Student: How does a binder grip a helical surface where leucine, methionine and phenylalanine lie scattered among charged and polar side chains? It has to cover the greasy patches without leaving charges cut off from water and unpaired. The target is an aspartyl-tRNA amidotransferase from Eubacteriales, or possibly one domain of it.

The target sequence is: MSLKEKFLSDMKEAMKEKNVLRKNTIQLVRAAVLQKEKDTLQEVSDEQILDILVQEVKKRKDALIDFKKAERQDLIEETEAELAVLSTYMPQQFSEEDLLKIIQKIIGEVGATSMKDMGKVMTLLTPQVKGRADSSQVSRIVKECLTKQ

The starting minibinder, of 73 residues, is: SEEEFLEGLASFLDSILEELEINDNIDEVLEIGEEAIEDSFEIMEDNDKLALLVAKFLRKVRAIKRKKAKKKQ

Computed backbone of the complex, before any changes:
């Protein structure tokens, strides 16, 4: 079963259960997939859907910053529940420990020594961690590794 | 017709968005919009145009919530 088919099935299930938050979260992803297909006139692949999911997660993580500053616990809880729904469609996430090991290995392989090597490291790293680590977390850890002397 | 139904729903959802901008009781206003959306899915089933219209509404609701959290309107 493709991710596209799973979204439709899961949305119908959420509607039967009256789970409005889950339904709406899945619907937003499905709409992004539909829009992509209309724009390119091609069916989207599961890999392209993963890119869409990564974007949807980022939007919610960015919104959480604002909600936490405003101390809106209701919106924080709602957004965290949306993130939980999205996470069920994504591959298992790297722990920070595992991510650090991958980053250090790549840094060693390319001989990276400073921030001027950031682009080279990220180019090799991004495909290996796509959909399994938050891009902001990855960038932060790489920066920390490259600035440690 | 399908087109007349979608135009009516779009107009109704736009009025919900306008009320959300000025009303502090966001949950009550949203409940009315969600009922109309559920009814629309029961009538039109898995219609792509309905799905896109509903998603547009949901994205705008999220933007309003974020705007209000930042500005304390």
């Amino acid at each position: 079963m493709s991710l596209k088919e799973k979204f439709l099935s899961d949305m119908k299930e959420a509607m039967k259960e009256k789970n409005v938050l889950r339904k709406n979260t899945i619907q937003l992803v499905r709409a992004a997939v539909l829009q992509k297909e209309k724009d390119t006139l091609q069916e989207v692949s599961d890999e392209q859907i993963l890119d869409i999911l990564v974007q949807e997660v980022k939007k919610r993580k960015d919104a959480l910053i604002d909600f936490k500053k405003a101390e809106r616990q209701d919106l924080i809880e709602e957004t965290e529940a949306e993130l939980a729904v999205l996470s069920t469609y994504m591959p298992q996430q790297f722990s920070e420990e595992d991510l650090l090991k991958i980053i250090q290995k790549i840094i060693g392989e390319v001989g990276a020594t400073s921030m001027k090597d950031m682009g080279k490291v990220m180019t090799l790293l991004t495909p290996q961690v796509k959909g399994r680590a938050d891009s902001s977390q990855v960038s932060r850890i790489v920066k920390e590794c490259l600035t440690k002397q | 017709s399908e087109e007349e139904f979608l135009e009516g729903l779009a107009s109704f959802l736009d009025s919900i968005l306008e009320e959300l901008e000025i009303n502090d009781n966001i949950d009550e206003v949203l409940e009315i919009g969600e009922e109309a959306i559920e009814d629309s899915f029961e009538i039109m089933e898995d219609n792509d145009k309905l799905a896109l219209l509903v998603a547009k509404f949901l994205r705008k609701v999220r933007a309003i919530k974020r705007k209000k959290a930042k500005k304390k309107q």

Tutor: Every structure and outcome here is a model's prediction, not an experimental result. Each round edits the binder and is compared with the baseline, the best design so far.

Student: Does E34L with K65N improve, impair or maintain binding?

Tutor: It likely impairs it greatly. Binder E34, on helix 2, touches target V20, pairs with K23 and hydrogen-bonds to N24. Binder K65, on helix 3, lies against target L75 and pairs with E78. The edits remove both charges, a plausible cause, and the variant has no reliable placement on the target.

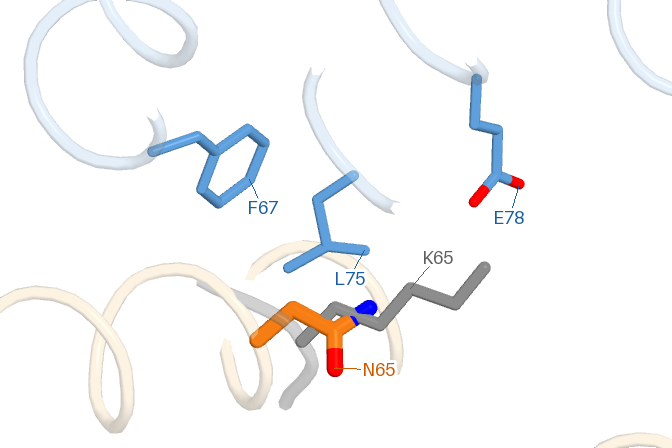
K65N near target F67, L75 and E78, with the old side chain gray, the new one orange and target residues blue. Each close-up shows one of several predicted models, with close polar atoms joined by dashes; the text follows the consensus of the predictions, so the two can differ.

Student: Is I37E with L52W bad news for binding?

Tutor: Yes, very bad news in the prediction. Binder I37, on helix 2, only grazes target K23, while binder L52, on helix 3, rests on target A31. Tryptophan may be too bulky there, but the new contacts are uncertain and the added glutamate could contribute.

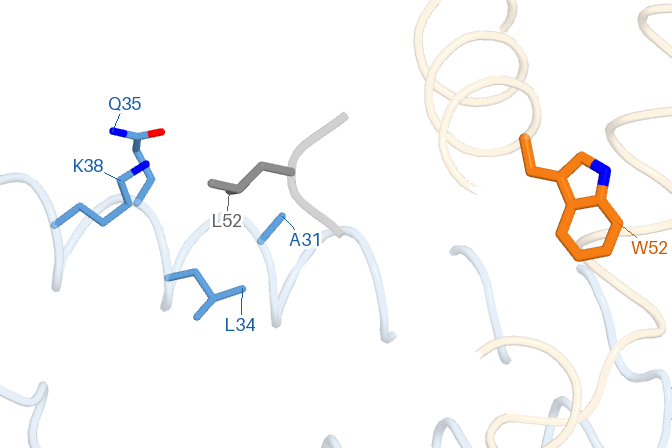
L52W laid onto the baseline's pose, with target A31, L34, Q35 and K38.

Student: Does E34L with K65Y push affinity up or down?

Tutor: Far down, as modelled, with no dependable pose. Tyrosine could in principle cover target L75, but it cannot replace lysine's charge beside target E78. The salt bridge to target K23 again becomes impossible too.

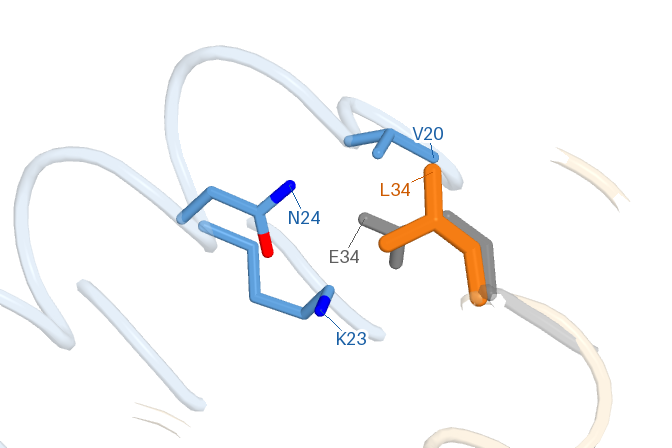
E34L laid onto the baseline's pose, with target V20, K23 and N24.

Student: What is your estimate for binding with E38F and K65Y?

Tutor: Likely much impaired. Binder E38, on helix 2, only brushes target V20, and no trustworthy structure shows phenylalanine doing more. Replacing two charges with rings may expose greasy surface while sacrificing the pairing with target E78.

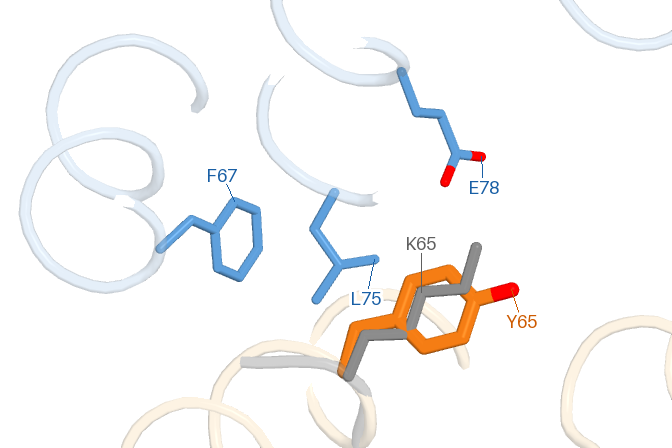
K65Y with target F67, L75 and E78.

Student: Would I37M with R59F be bad for binding?

Tutor: Yes, it is predicted to be far worse. Binder I37 barely reaches target K23, and binder R59, on helix 3, barely reaches target L28. Such light contacts don't explain why the variant finds no settled pose.

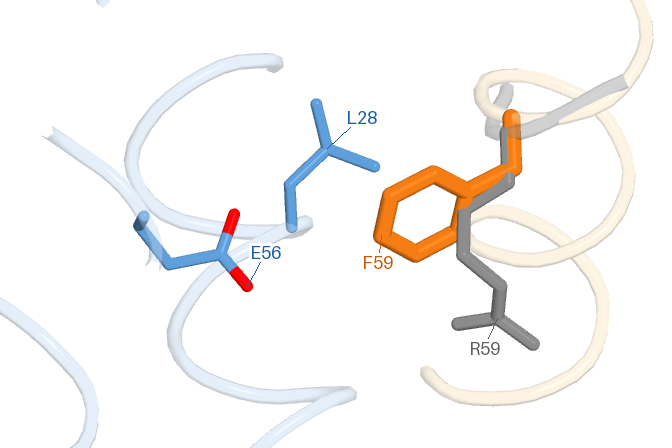
R59F with target L28 and E56.

Student: Which way does E34K with L52V move affinity?

Tutor: Sharply down, by the prediction. Lysine puts a positive charge where glutamate pairs with target K23. Valine has less reach than leucine toward target A31 and suits a helix less well. Either could matter, and the new geometry is unresolved.

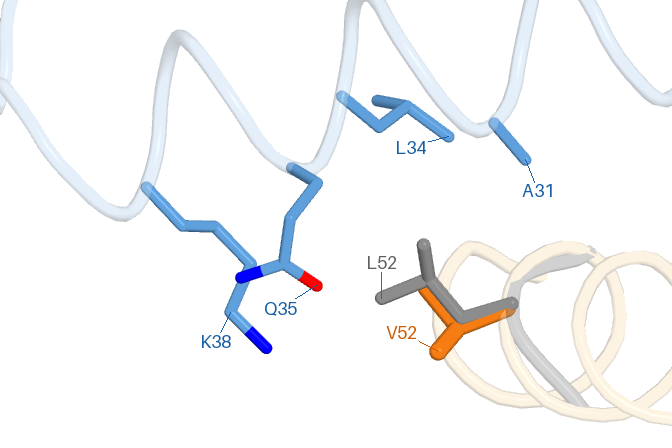
L52V laid onto the baseline's pose, with target A31, L34, Q35 and K38.

Student: Does A51S with K65Y help, harm or preserve binding?

Tutor: It likely harms it. Binder A51, on helix 3, has a backbone hydrogen bond with target Q27. Serine could keep that, but its placement is unclear. Every variant replacing binder K65 loses, which suggests the lysine matters, although it is never changed alone.

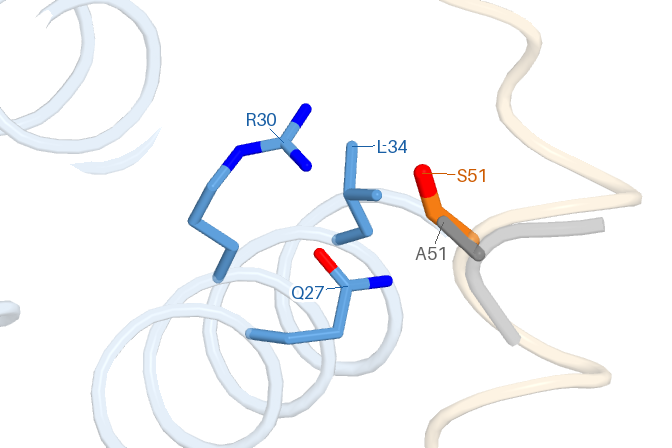
A51S with target Q27, R30 and L34.

Student: Is L58Y with R59F bad news?

Tutor: Yes, predicted binding is far worse. Binder L58, on helix 3, nestles against target N24 and L28. Two neighbouring aromatic rings may crowd that spot, though without a credible pose this remains an inference.

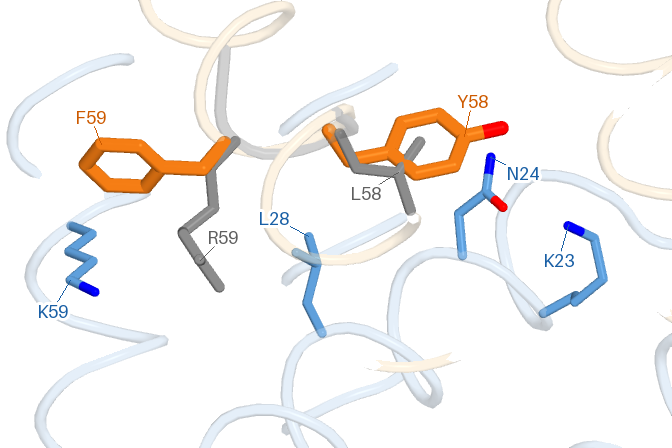
L58Y and R59F laid onto the baseline's pose, with target K23, N24, L28 and K59.

Student: Does D48S with L52T raise or lower affinity?

Tutor: It lowers expected affinity greatly, leaving the docking uncertain. Early in helix 3, binder D48 leans on target L34, and binder L52 on target A31. Shorter, hydroxyl-bearing side chains probably cover this nonpolar patch poorly.

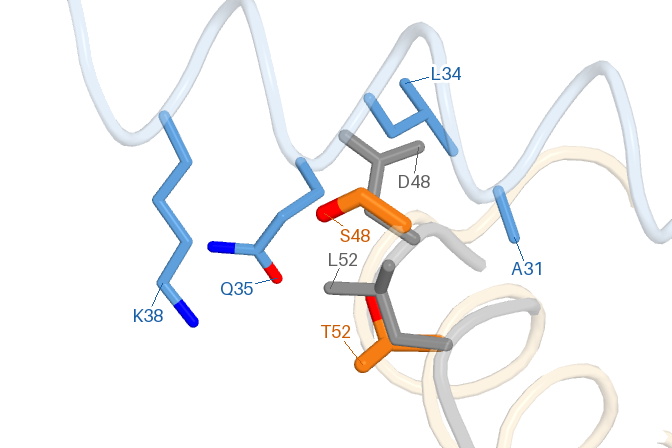
L52T and D48S with target A31, L34, Q35 and K38.

Student: How do you estimate V54A alone affects binding?

Tutor: It likely impairs it. Valine and alanine both just skim target Q27 from helix 3, but elsewhere binder E34 loses its packing against target V20. Valine's bulk may help position the binder's helices, even with little direct contact.

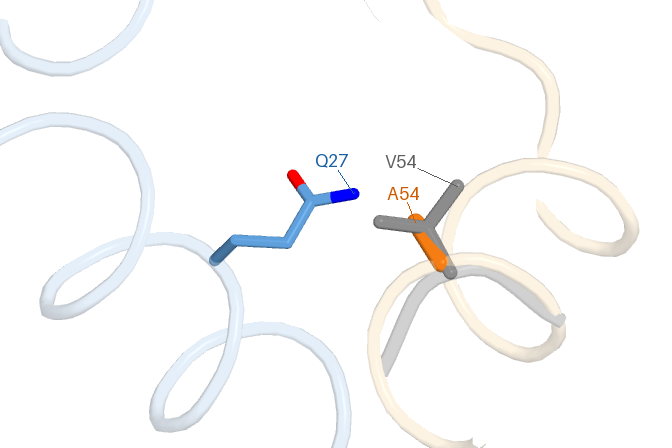
V54A with target Q27.

Student: Does L52G with A55S spell trouble for binding?

Tutor: Yes, serious trouble in the model, and no clear pose. Glycine deletes the side chain covering target A31. Serine adds a hydroxyl where binder A55, one helical turn along, lightly meets target L28 and A31. All the replacements of binder L52 lose, consistent with leucine fitting well, but each comes with a second edit.

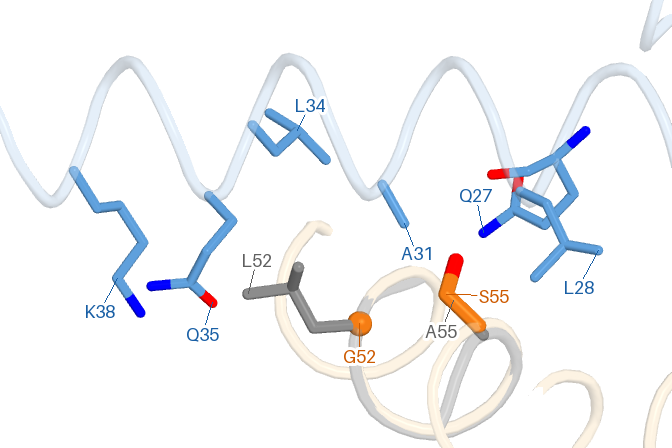
L52G and A55S laid onto the baseline's pose, with target Q27, L28, A31, L34, Q35 and K38.

Student: Is affinity pushed up or down by E34K with L58I?

Tutor: Far down, as computed, so the starting design remains the baseline. Lysine may again repel target K23. Isoleucine branches closer to the backbone than leucine and may fit target N24 and L28 less well. The pose is too uncertain to separate these ideas.

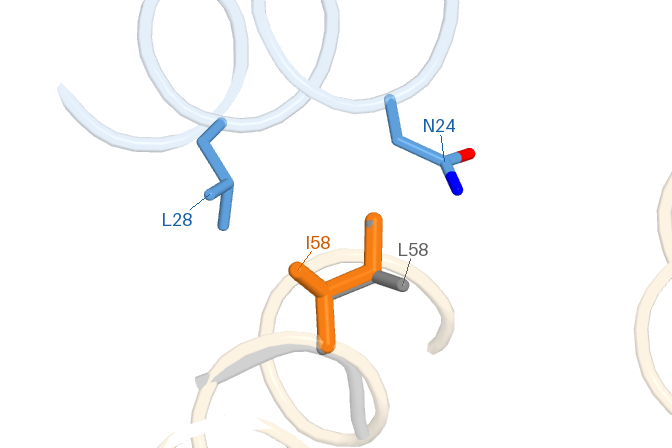
L58I with target N24 and L28.

Student: Does A51D with R62Q improve, impair or maintain binding?

Tutor: It likely improves it, and both edits enter the baseline. Where alanine offers a backbone hydrogen bond to target Q27, binder D51 forms a salt bridge with target R30. On the same helix, binder R62 pairs with target E82 but presses against the positive target R60. Glutamine only grazes those two and target L28, giving up both attraction and repulsion.

Binder F41 and V54 also settle against target Q27, while binder D46 leaves target L8 and binder R59 approaches the like charge of target K59. Better charge matching overall may explain the gain, but neither edit can take sole credit.

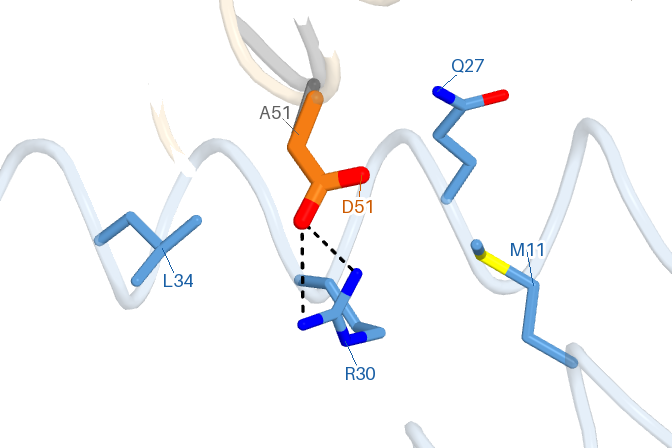
A51D with target M11, Q27, R30 and L34.

Student: Is K70R bad news for binding?

Tutor: No, the prediction is good news, and the edit is kept. Late in helix 3, lysine already lies against target D66 and forms a salt bridge with it. Arginine does the same, and binder R66 gains packing on that aspartate. The broader charged group may seat this end better, though the contacts at position 70 don't themselves explain it.

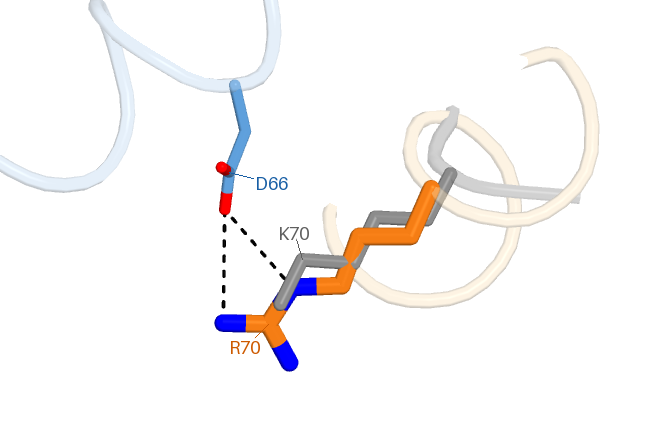
K70R with target D66.

Student: Where does E28K with N47V send affinity?

Tutor: Down, in the model, so neither is kept. Binder position 28, on helix 2, makes no lasting target contact with either side chain. Nor does binder N47 in the loop, whereas valine brushes target L8 and R30. Binder D48 gains a salt bridge to target R30 and binder D51 engages target Q27, but binder D46 loses its bridge to target K12. That loss, or a change within the binder, may outweigh the added contacts.

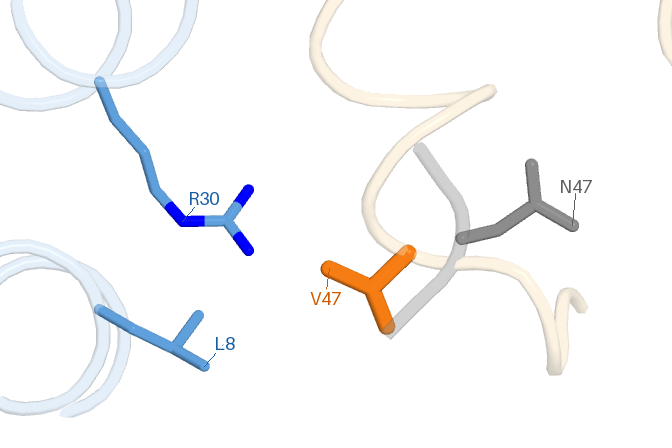
N47V with target L8 and R30.

Student: What is your estimate for binding with E34D and A55G?

Tutor: Likely improved, and this becomes the baseline. Binder E34, which by now only rests on target V20, gives way to an aspartate that skims V20 and N24. Binder G55 lightly meets target Q27, as well as the L28 and A31 that alanine grazes. Binder D51 gains hydrogen bonds to target Q27, including through the backbone, and binder L52 shifts from target A31 to Q35. Glycine usually destabilizes a helix, but the smaller residues may allow better seating. Their separate effects are unknown.

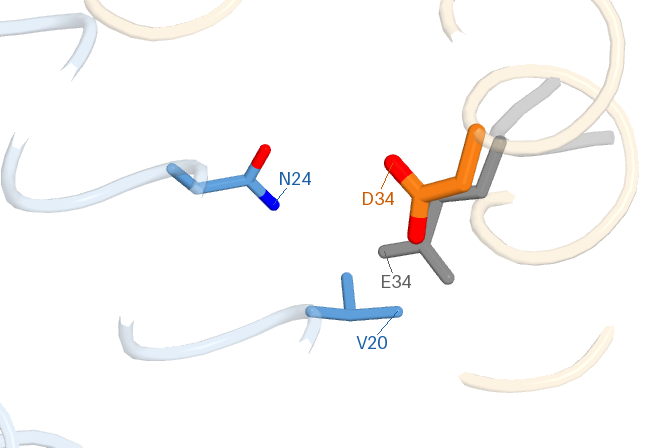
E34D with target V20 and N24.

Student: Would D34E with D51H be bad for binding?

Tutor: Yes, it is predicted to be worse, and the baseline stands. The restored glutamate touches target V20, pairs with K23 and hydrogen-bonds to N24. Binder H51 keeps packing on target L34, adds M11, and hydrogen-bonds to Q27 and R30, but lacks aspartate's salt bridge to R30. Binder D46 switches from target K12 to R30. A mostly neutral histidine is plausibly a poorer partner for arginine, although the reversal at binder position 34 may contribute.

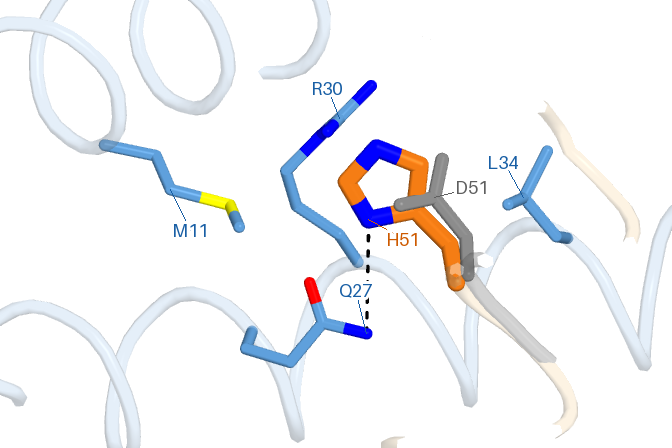
D51H with target M11, Q27, R30 and L34.

Student: Which design is best overall?

Tutor: The one carrying E34D, A51D, A55G, R62Q and K70R. It is predicted to be far better than the start, with a confidently modelled interface.

Its sequence is: SEEEFLEGLASFLDSILEELEINDNIDEVLEIGDEAIEDSFEIMEDNDKLDLLVGKFLRKVQAIKRKKARKKQ

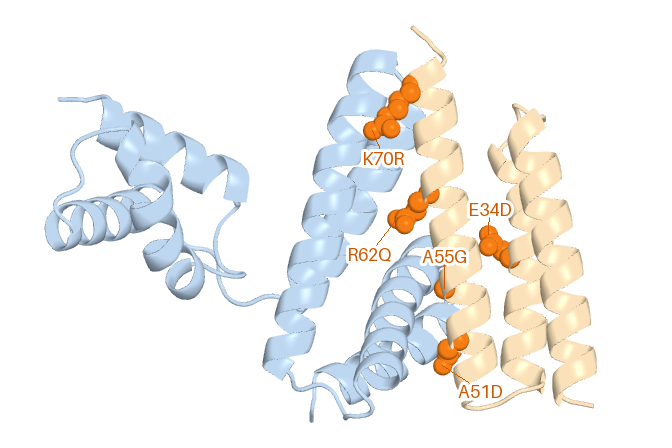
The whole final complex, with the target pale blue, the binder pale orange and side chains that differ from the start as orange spheres.

Student: What does this target want from a binder?

Tutor: The predictions favor moderately sized nonpolar contacts surrounded by matched charges, carried mostly by helix 3. Binder L52 covers target L34 and Q35, binder V54 meets target Q27, and binder L58 lies across target N24, Q27 and L28. From helix 2, binder F41 covers target M11, M15 and Q27, though no round tests it.

Acidic side chains suit one end, where binder E38, D46 and D51 pair with target K18, K12 and R30, respectively. Basic ones suit the other, where binder R59 pairs with target E56, binder K65 with target E78, and binder R66 and R70 with target D66. The favored binder also has a short acid at 34, glycine at 55 and neutral glutamine at 62.

The predictions discourage leucine or lysine at binder position 34, removing the charge at 65, replacing the leucines at 52 and 58, putting phenylalanine at 59, and trimming the valine at 54. Only V54A and K70R are tested alone, so the other preferences rest on paired edits and modelled contacts and are less certain.